# Fitting a minibinder to the bacterial toxin Y4kP

The site on toxin Y4kP posed a mixed chemical problem. A strand offered backbone groups for hydrogen bonding, the neighboring helices presented aliphatic and aromatic side chains, and charged residues lay around both. A binder had to cover the nonpolar surface without leaving polar groups buried and unpaired.

Target sequence: MSKASLKWLRLALRDLDKIASYIAKDNPTAAQKVVQRIYEVALNLRDYPALGRLGRVPGTRELIISGFPFILVYRVKGRRVEILRVLHGARKWPPDKNNF

Starting minibinder, 89 residues: MTKEEVAEYLKEQLEKLKKEHPEDYEKLMELVKYVDEHPSDEDPFFWVGKNDGNGGVAFPEEEAPEIFVHAIFILRLRRVLREIKEEKQ

Co-folded model of the target and the binder:
Amino acid sequence: MSKASLKWLRLALRDLDKIASYIAKDNPTAAQKVVQRIYEVALNLRDYPALGRLGRVPGTRELIISGFPFILVYRVKGRRVEILRVLHGARKWPPDKNNF
Amino acid sequence: MTKEEVAEYLKEQLEKLKKEHPEDYEKLMELVKYVDEHPSDEDPFFWVGKNDGNGGVAFPEEEAPEIFVHAIFILRLRRVLREIKEEKQ
Repeated sequence: MSKASLKWLRLALRDLDKIASYIAKDNPTAAQKVVQRIYEVALNLRDYPALGRLGRVPGTRELIISGFPFILVYRVKGRRVEILRVLHGARKWPPDKNNF
Repeated sequence: MTKEEVAEYLKEQLEKLKKEHPEDYEKLMELVKYVDEHPSDEDPFFWVGKNDGNGGVAFPEEEAPEIFVHAIFILRLRRVLREIKEEKQ
């Protein structure tokens, strides 16, 4: 049966790079497991696209990743789920205009 | 771990992938090329499912979880190596 697609935007993968790098300073294996967990949670959004609450940015949704201080920011475009960002829970969102 | 130790760990993981799953490794090298050629943060570049022609590298659903982890390893390795080089200058 044809399934909805899951896309990761470049900025979301940069978020994951930063998260994994932060964790890997002390534990490279834990960093790998966290990345895999985040991916698995995102994959579920293909079946449950409304699982996340309506996001702070119009047109987006936000899903808290249980057990971790991470938030998936995503949008649903037809049969496609697009992961826009992976935020650490204390991180400011949406960001200020042109902070760099 | 030091940045050099992280880089060595990541190199070892990628060499293991290359030896054990060369087809997956080659697909990930396509991703690296795509990333280099498409600098926009909003470009989609890692997919699971049917490719709809909007760019990026598509992976079969059954292979994608482990391939995704290795894609992150490649991005991390490239950044760490750049930082090491900059610190030595």

All structures here were modeled, so every effect on binding is a prediction rather than a measurement. Each variant was compared with the parent sequence, meaning the best design up to that point, and every change was made on the binder.

## 1. R79H

R79, on the binder's third helix, formed a salt bridge with target D17 and a hydrogen bond with target S21. By the model's reckoning, the R79H variant was a weaker binder than the parent sequence. It could not be placed reliably on the target. Histidine is shorter than arginine and mostly uncharged, so it probably could not maintain the salt bridge.

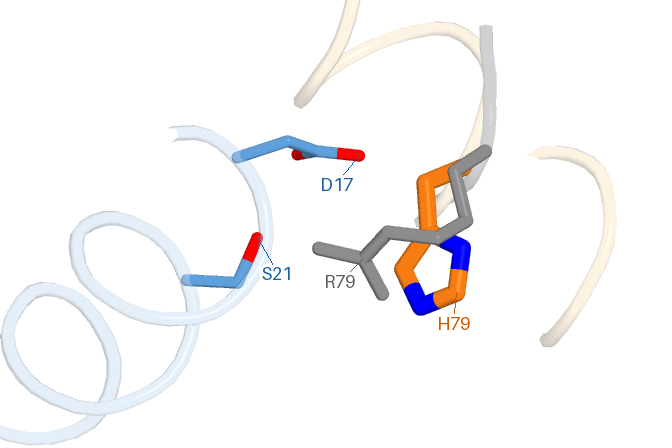
R79H beside target D17 and S21, with the old side chain gray, the new one orange and target residues blue. The close-ups each come from a single predicted structure, whose polar contacts are dashed; some don't hold up in repeat predictions, and the text doesn't count them.

## 2. V35R

Binder V35, on the second helix, only grazed target R10. Once V35R was introduced, the predicted interaction weakened sharply. No trustworthy arrangement emerged, but a long, positive side chain next to the target's arginine could have caused both crowding and repulsion.

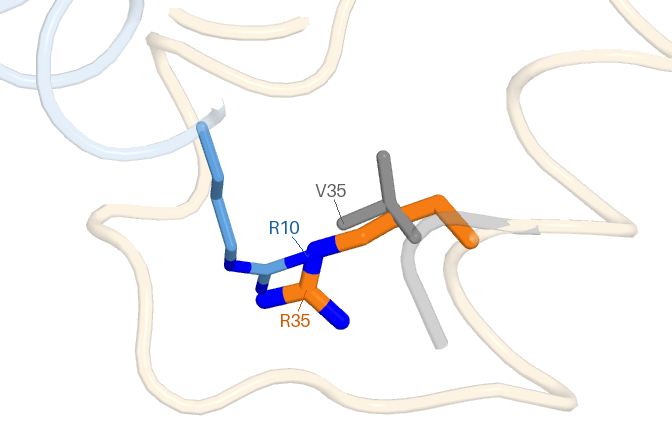
V35R near target R10, with the variant laid onto the parent's pose.

## 3. F68L

F68, on the binder's third helix, nestled among target W8, L13, L16, V35 and Y39. With F68L on the binder, predicted binding went down against the parent sequence. The new geometry was uncertain. Leucine kept the hydrophobic character, but probably filled this broad pocket less completely than an aromatic ring.

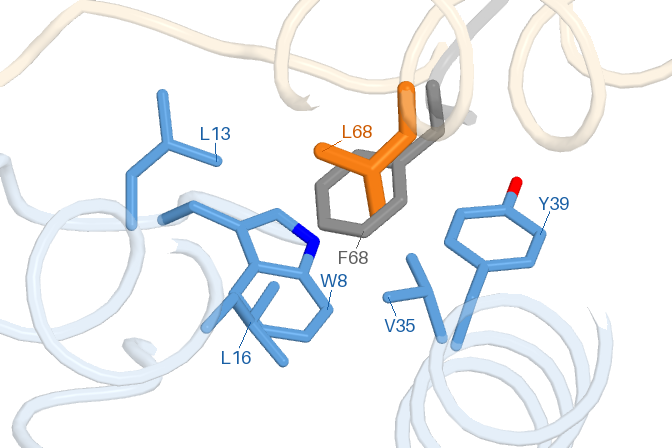
F68L among target W8, L13, L16, V35 and Y39.

## 4. S40Y

S40, in a binder loop, lay at the fringe of target R10. The modeled interaction of the S40Y variant lost strength against the parent sequence. Without a dependable structure the cause remained open, though the loop may have lacked room for a ring.

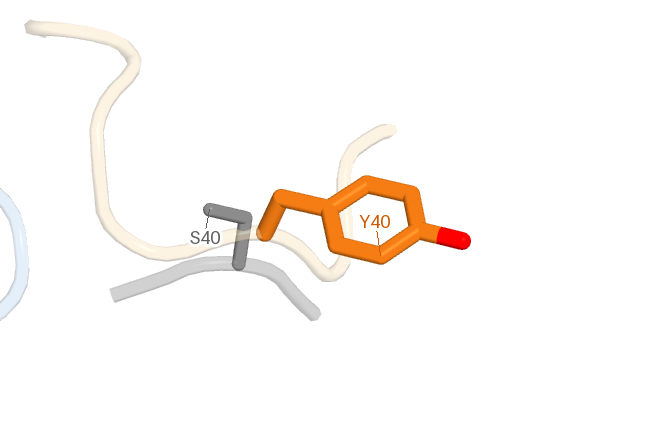
S40Y, with no target residue close enough to be drawn.

## 5. D43M and E61W

Both changes fell in binder loops, where D43 brushed target L9 and R10, and E61 formed a salt bridge with target R46. The model rated this variant a weaker binder than the parent sequence and left its placement unresolved. Tryptophan cannot form that salt bridge, a plausible cost, but either change could have been responsible.

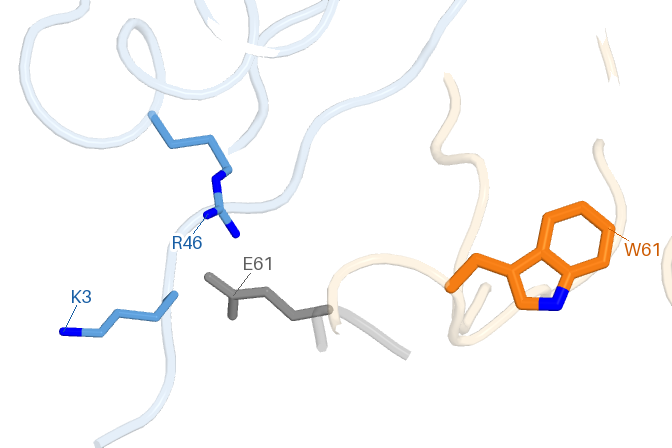
E61W near target K3 and R46, with the variant laid onto the parent's pose.

## 6. V48M

V48, on the binder's first strand, shared a backbone hydrogen bond with target L6 and rested against target Y39. Once V48M was introduced, the computed interaction weakened greatly, and no reliable complex emerged. Valine branches at its beta carbon and favors strand geometry, so the longer, more flexible methionine may have disturbed the pairing.

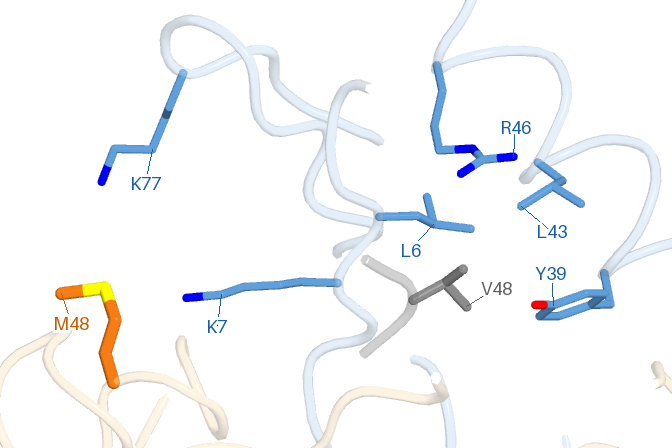
V48M, laid onto the parent's pose, near target residues including L6, Y39 and L43.

## 7. I72M

I72, on the binder's third helix, lay against target L16 and V35. With I72M, predicted binding fell below that of the parent sequence, which was still the starting design. The new contacts could not be established. Both residues are hydrophobic, which suggested that isoleucine's compact, branched shape mattered.

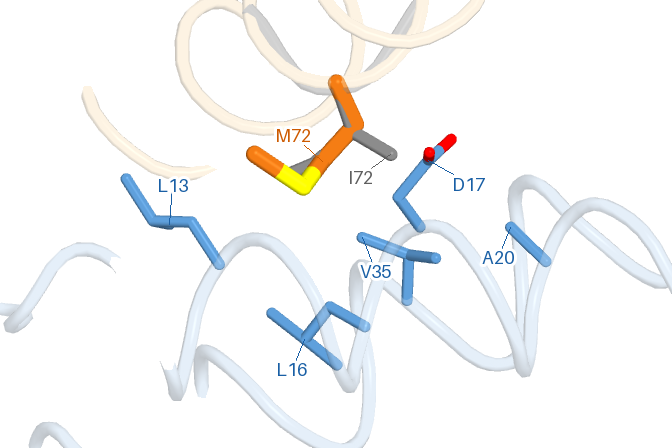
I72M beside target L13, L16, D17, A20 and V35.

## 8. F46E and R76M

F46, on the binder's first strand, lay against target W8 and shared a backbone hydrogen bond with it. R76, on the third helix, touched target D17 and A20. The modeled interaction of this variant gained strength, and it became the parent sequence.

M76 contacted target D17, A20 and S21, while E46 had no lasting partner. The binder shifted: its M1, V35 and P65 gained contact with target K25, R10 and Q36, respectively, while its D41 left target L11 and R14 and its P44 left target K7. Methionine may have suited the nonpolar surface at target A20, but neither change was tested alone.

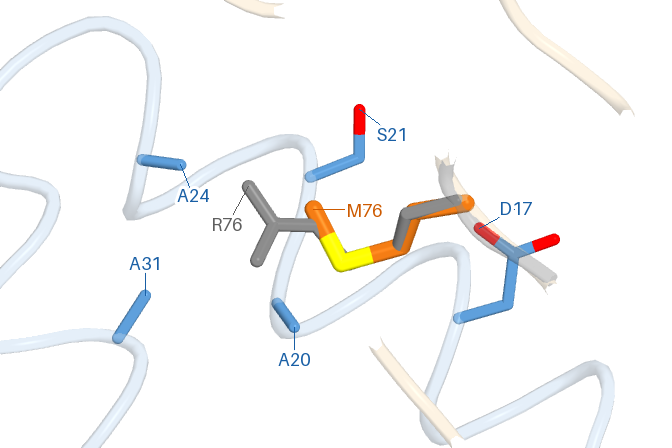
R76M beside target D17, A20, S21, A24 and A31.

## 9. F45V

In the shifted parent, F45 on the binder's first strand had no consistent contact with the target. By the model's reckoning, the F45V variant was about as good a binder as the parent sequence, and it was not kept. Although binder A64 gained contact with target Y39, valine also found no partner, which probably explained the indifference.

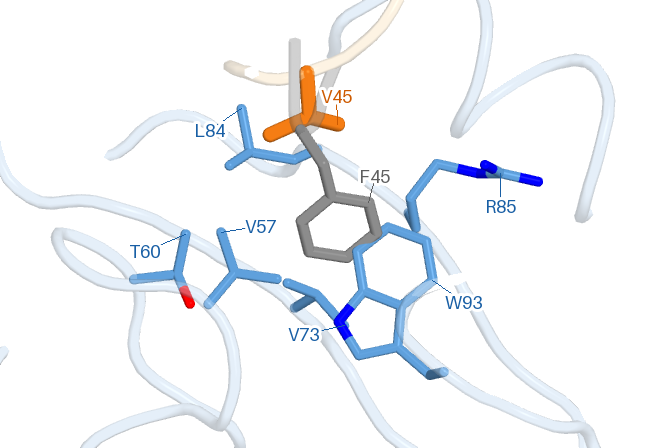
F45V with target V57, T60, V73, L84, R85 and W93.

## 10. W47V

W47, on the same binder strand, only skimmed target R75. Once W47V was introduced, the predicted interaction persisted essentially unaltered, and the parent sequence stayed. Valine made no persistent contact, suggesting that this position contributed little in this arrangement.

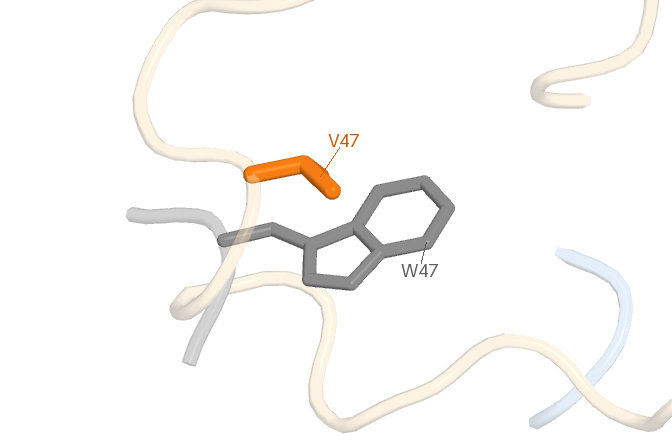
W47V, with no target residue near enough to be shown.

## 11. V57I

Binder V57, on the second strand, now shared a backbone hydrogen bond with target W8. With V57I, predicted binding was flat against the parent sequence, and the change was dropped. Isoleucine kept the bond, presumably because another beta-branched residue supported the same backbone shape.

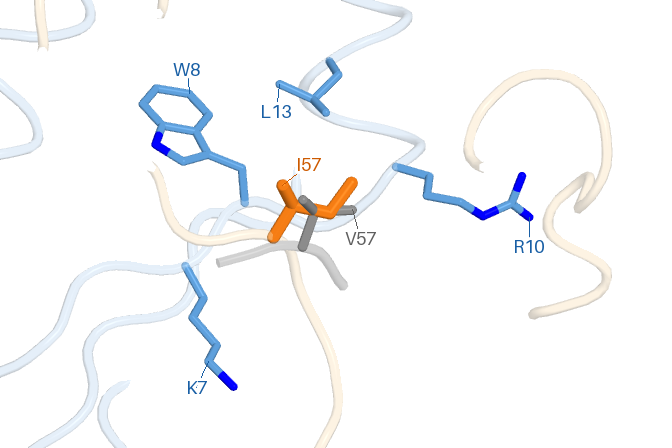
V57I beside target K7, W8, R10 and L13.

## 12. E46F and V69L

Binder E46 lacked a stable partner, while V69, on the third helix, touched target Q32, V35 and Q36. The computed interaction of the variant carrying E46F and V69L gained strength, and both changes were carried forward.

The binder shifted again. Its restored F46 regained the backbone bond and packing with target W8, its W47 met target K7 and R80, and its L69 lay against target Q32 and V35. Binder P65 left target Q36, and binder M76 and R79 left target S21. Renewed pairing of the first strand may have helped, as may the larger leucine, but their contributions could not be separated.

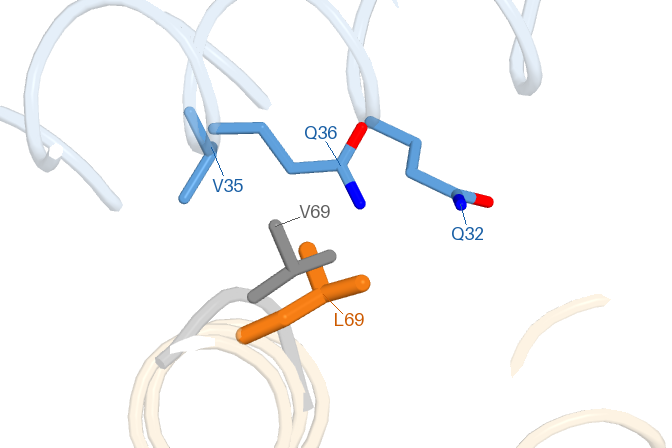
V69L beside target Q32, V35 and Q36.

## 13. D43W

D43, in the loop before the binder's first strand, made only glancing contact with target L9 and R10. The model rated the D43W variant a far weaker binder than the parent sequence. Tryptophan found no lasting partner, and the binder moved, parting its V35 from target R10 and its L75 from target L13 and D17. Aspartate may have supported the loop's shape, which would also fit the earlier result involving D43M.

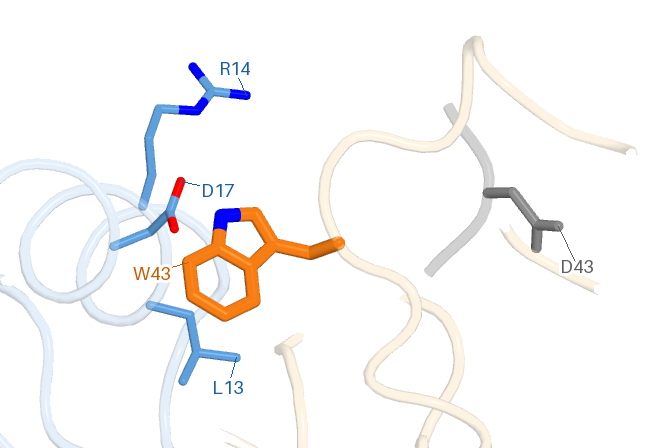
D43W with target L13, R14 and D17, the old binder laid onto the new pose.

## 14. F45V

In the current parent, binder F45 lightly touched target W8, L9 and R10. Once F45V was introduced here, the predicted interaction strengthened greatly, and the variant became the parent sequence.

V45 formed a backbone hydrogen bond with target W8 and fitted against target R10 and L13. Binder D41 and D43 also gained backbone bonds to target L11 and R10, respectively. The smaller, strand-favoring valine probably let the two backbones pair over a longer stretch. The same change had been neutral in variant 9, when this position was disengaged.

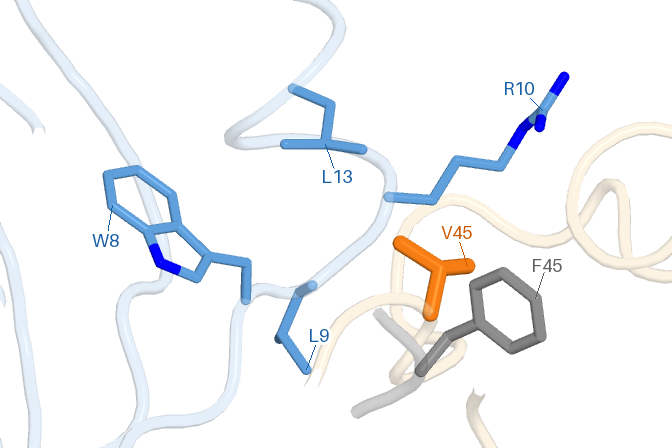
F45V beside target W8, L9, R10 and L13.

## 15. W47V

Binder W47 now lay across target S5, K7 and R80. With W47V, predicted binding went up against the parent sequence, and the change was kept. Valine touched only target K7, which gained a salt bridge with binder D52. Removing the bulky ring may have made room for that pair while favoring the strand, benefits apparently unavailable in the arrangement of variant 10.

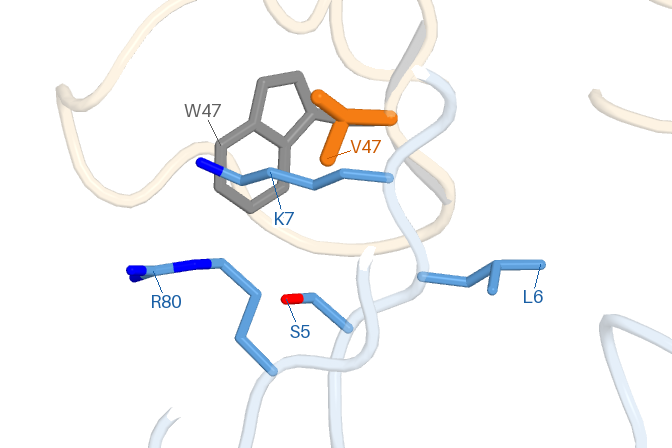
W47V beside target S5, L6, K7 and R80.

## 16. M1H and D41Y

Binder M1 bonded to the backbone of target K25 and touched target P28. Binder loop residue D41 had backbone bonding and packing with target L11, plus a salt bridge to target R14. The modeled interaction of this variant kept roughly the strength of the parent sequence, and neither change was retained.

H1 reproduced methionine's contacts. Y41 kept the backbone bond and lay against target R10, L11 and R14, perhaps offsetting the lost salt bridge with broader packing.

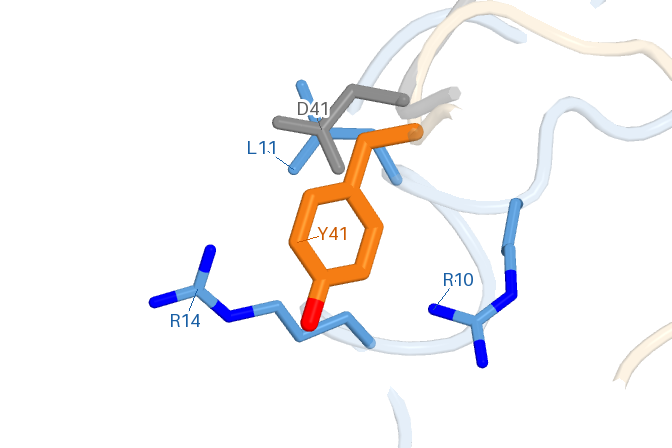
D41Y beside target R10, L11 and R14.

## 17. P65E

P65, on the binder's third helix, leaned on target Y39. By the model's reckoning, the P65E variant bound about as well as the parent sequence, which stayed in place. Glutamate kept that contact and added a backbone hydrogen bond to the tyrosine, but brought its negative charge near target E40. The gain and the repulsion may have canceled.

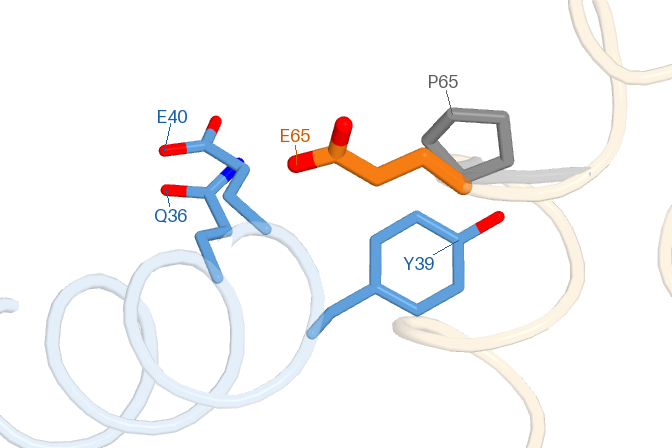
P65E beside target Q36, Y39 and E40.

## 18. V47F and V48T

On the binder's first strand, V47 touched target K7, while V48 bonded to the backbone of target L6 and contacted target L6 and Y39. Once V47F and V48T were introduced, the predicted interaction weakened, and both were discarded.

F47 still touched target K7. T48 kept the backbone bond, but traded its earlier packing for a hydrogen bond to target Y39 and contact with target L43. Renewed bulk at position 47 or a hydroxyl in nonpolar surroundings at position 48 could each have explained the loss.

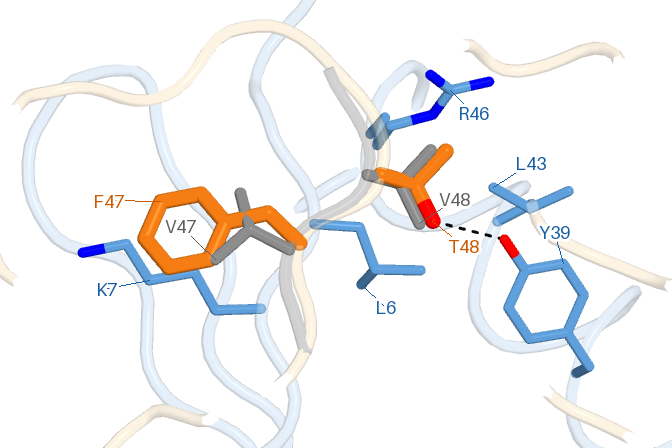
V47F and V48T beside target L6, K7, Y39, L43 and R46.

## The resulting design

Variant 15 was the best overall, with far better predicted binding than the start and a confidently modeled interface. It differed from the start by F45V, W47V, V69L and R76M.

Final sequence: MTKEEVAEYLKEQLEKLKKEHPEDYEKLMELVKYVDEHPSDEDPVFVVGKNDGNGGVAFPEEEAPEIFLHAIFILMLRRVLREIKEEKQ

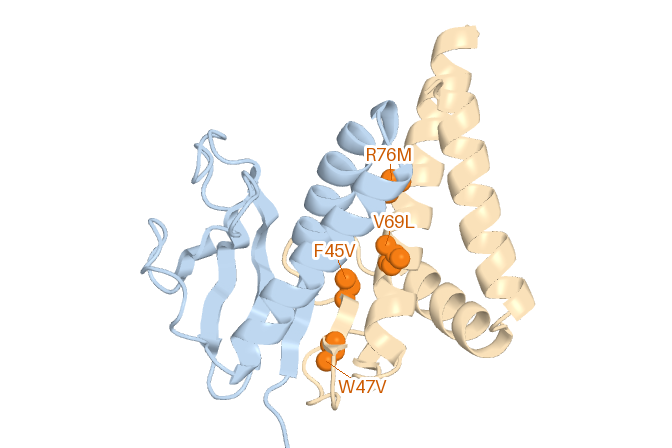
The whole final complex, with the target pale blue, the binder pale orange and side chains that differ from the start as orange spheres.

## What this target wants from a binder

The predictions favored a binder strand at positions 45 to 48 paired with the backbone of target L6 and W8, with the preceding loop extending the pairing to target R10 and L11. Compact valines suited positions 45, 47 and 48, alongside F46 against target W8. Valine at 45 and 47 helped only when that strand was engaged.

On the binder's third helix, they favored aromatic F68 and branched I72 against the hydrophobic patch around target L13, L16 and V35, and a long, positive R79 opposite target D17. Nonpolar L69 and M76 belonged to the best design, though neither was tested alone. Acidic binder residues D41, D52 and E61 complemented the target's basic rim, while positions 1, 41 and 65 tolerated the alternatives tried.

The predictions argued against methionine at binder positions 48 or 72, leucine at 68, histidine at 79, arginine at 35 near target R10, and large rings at loop positions 40 and 43, even though the original residues at those last three positions scarcely met the target.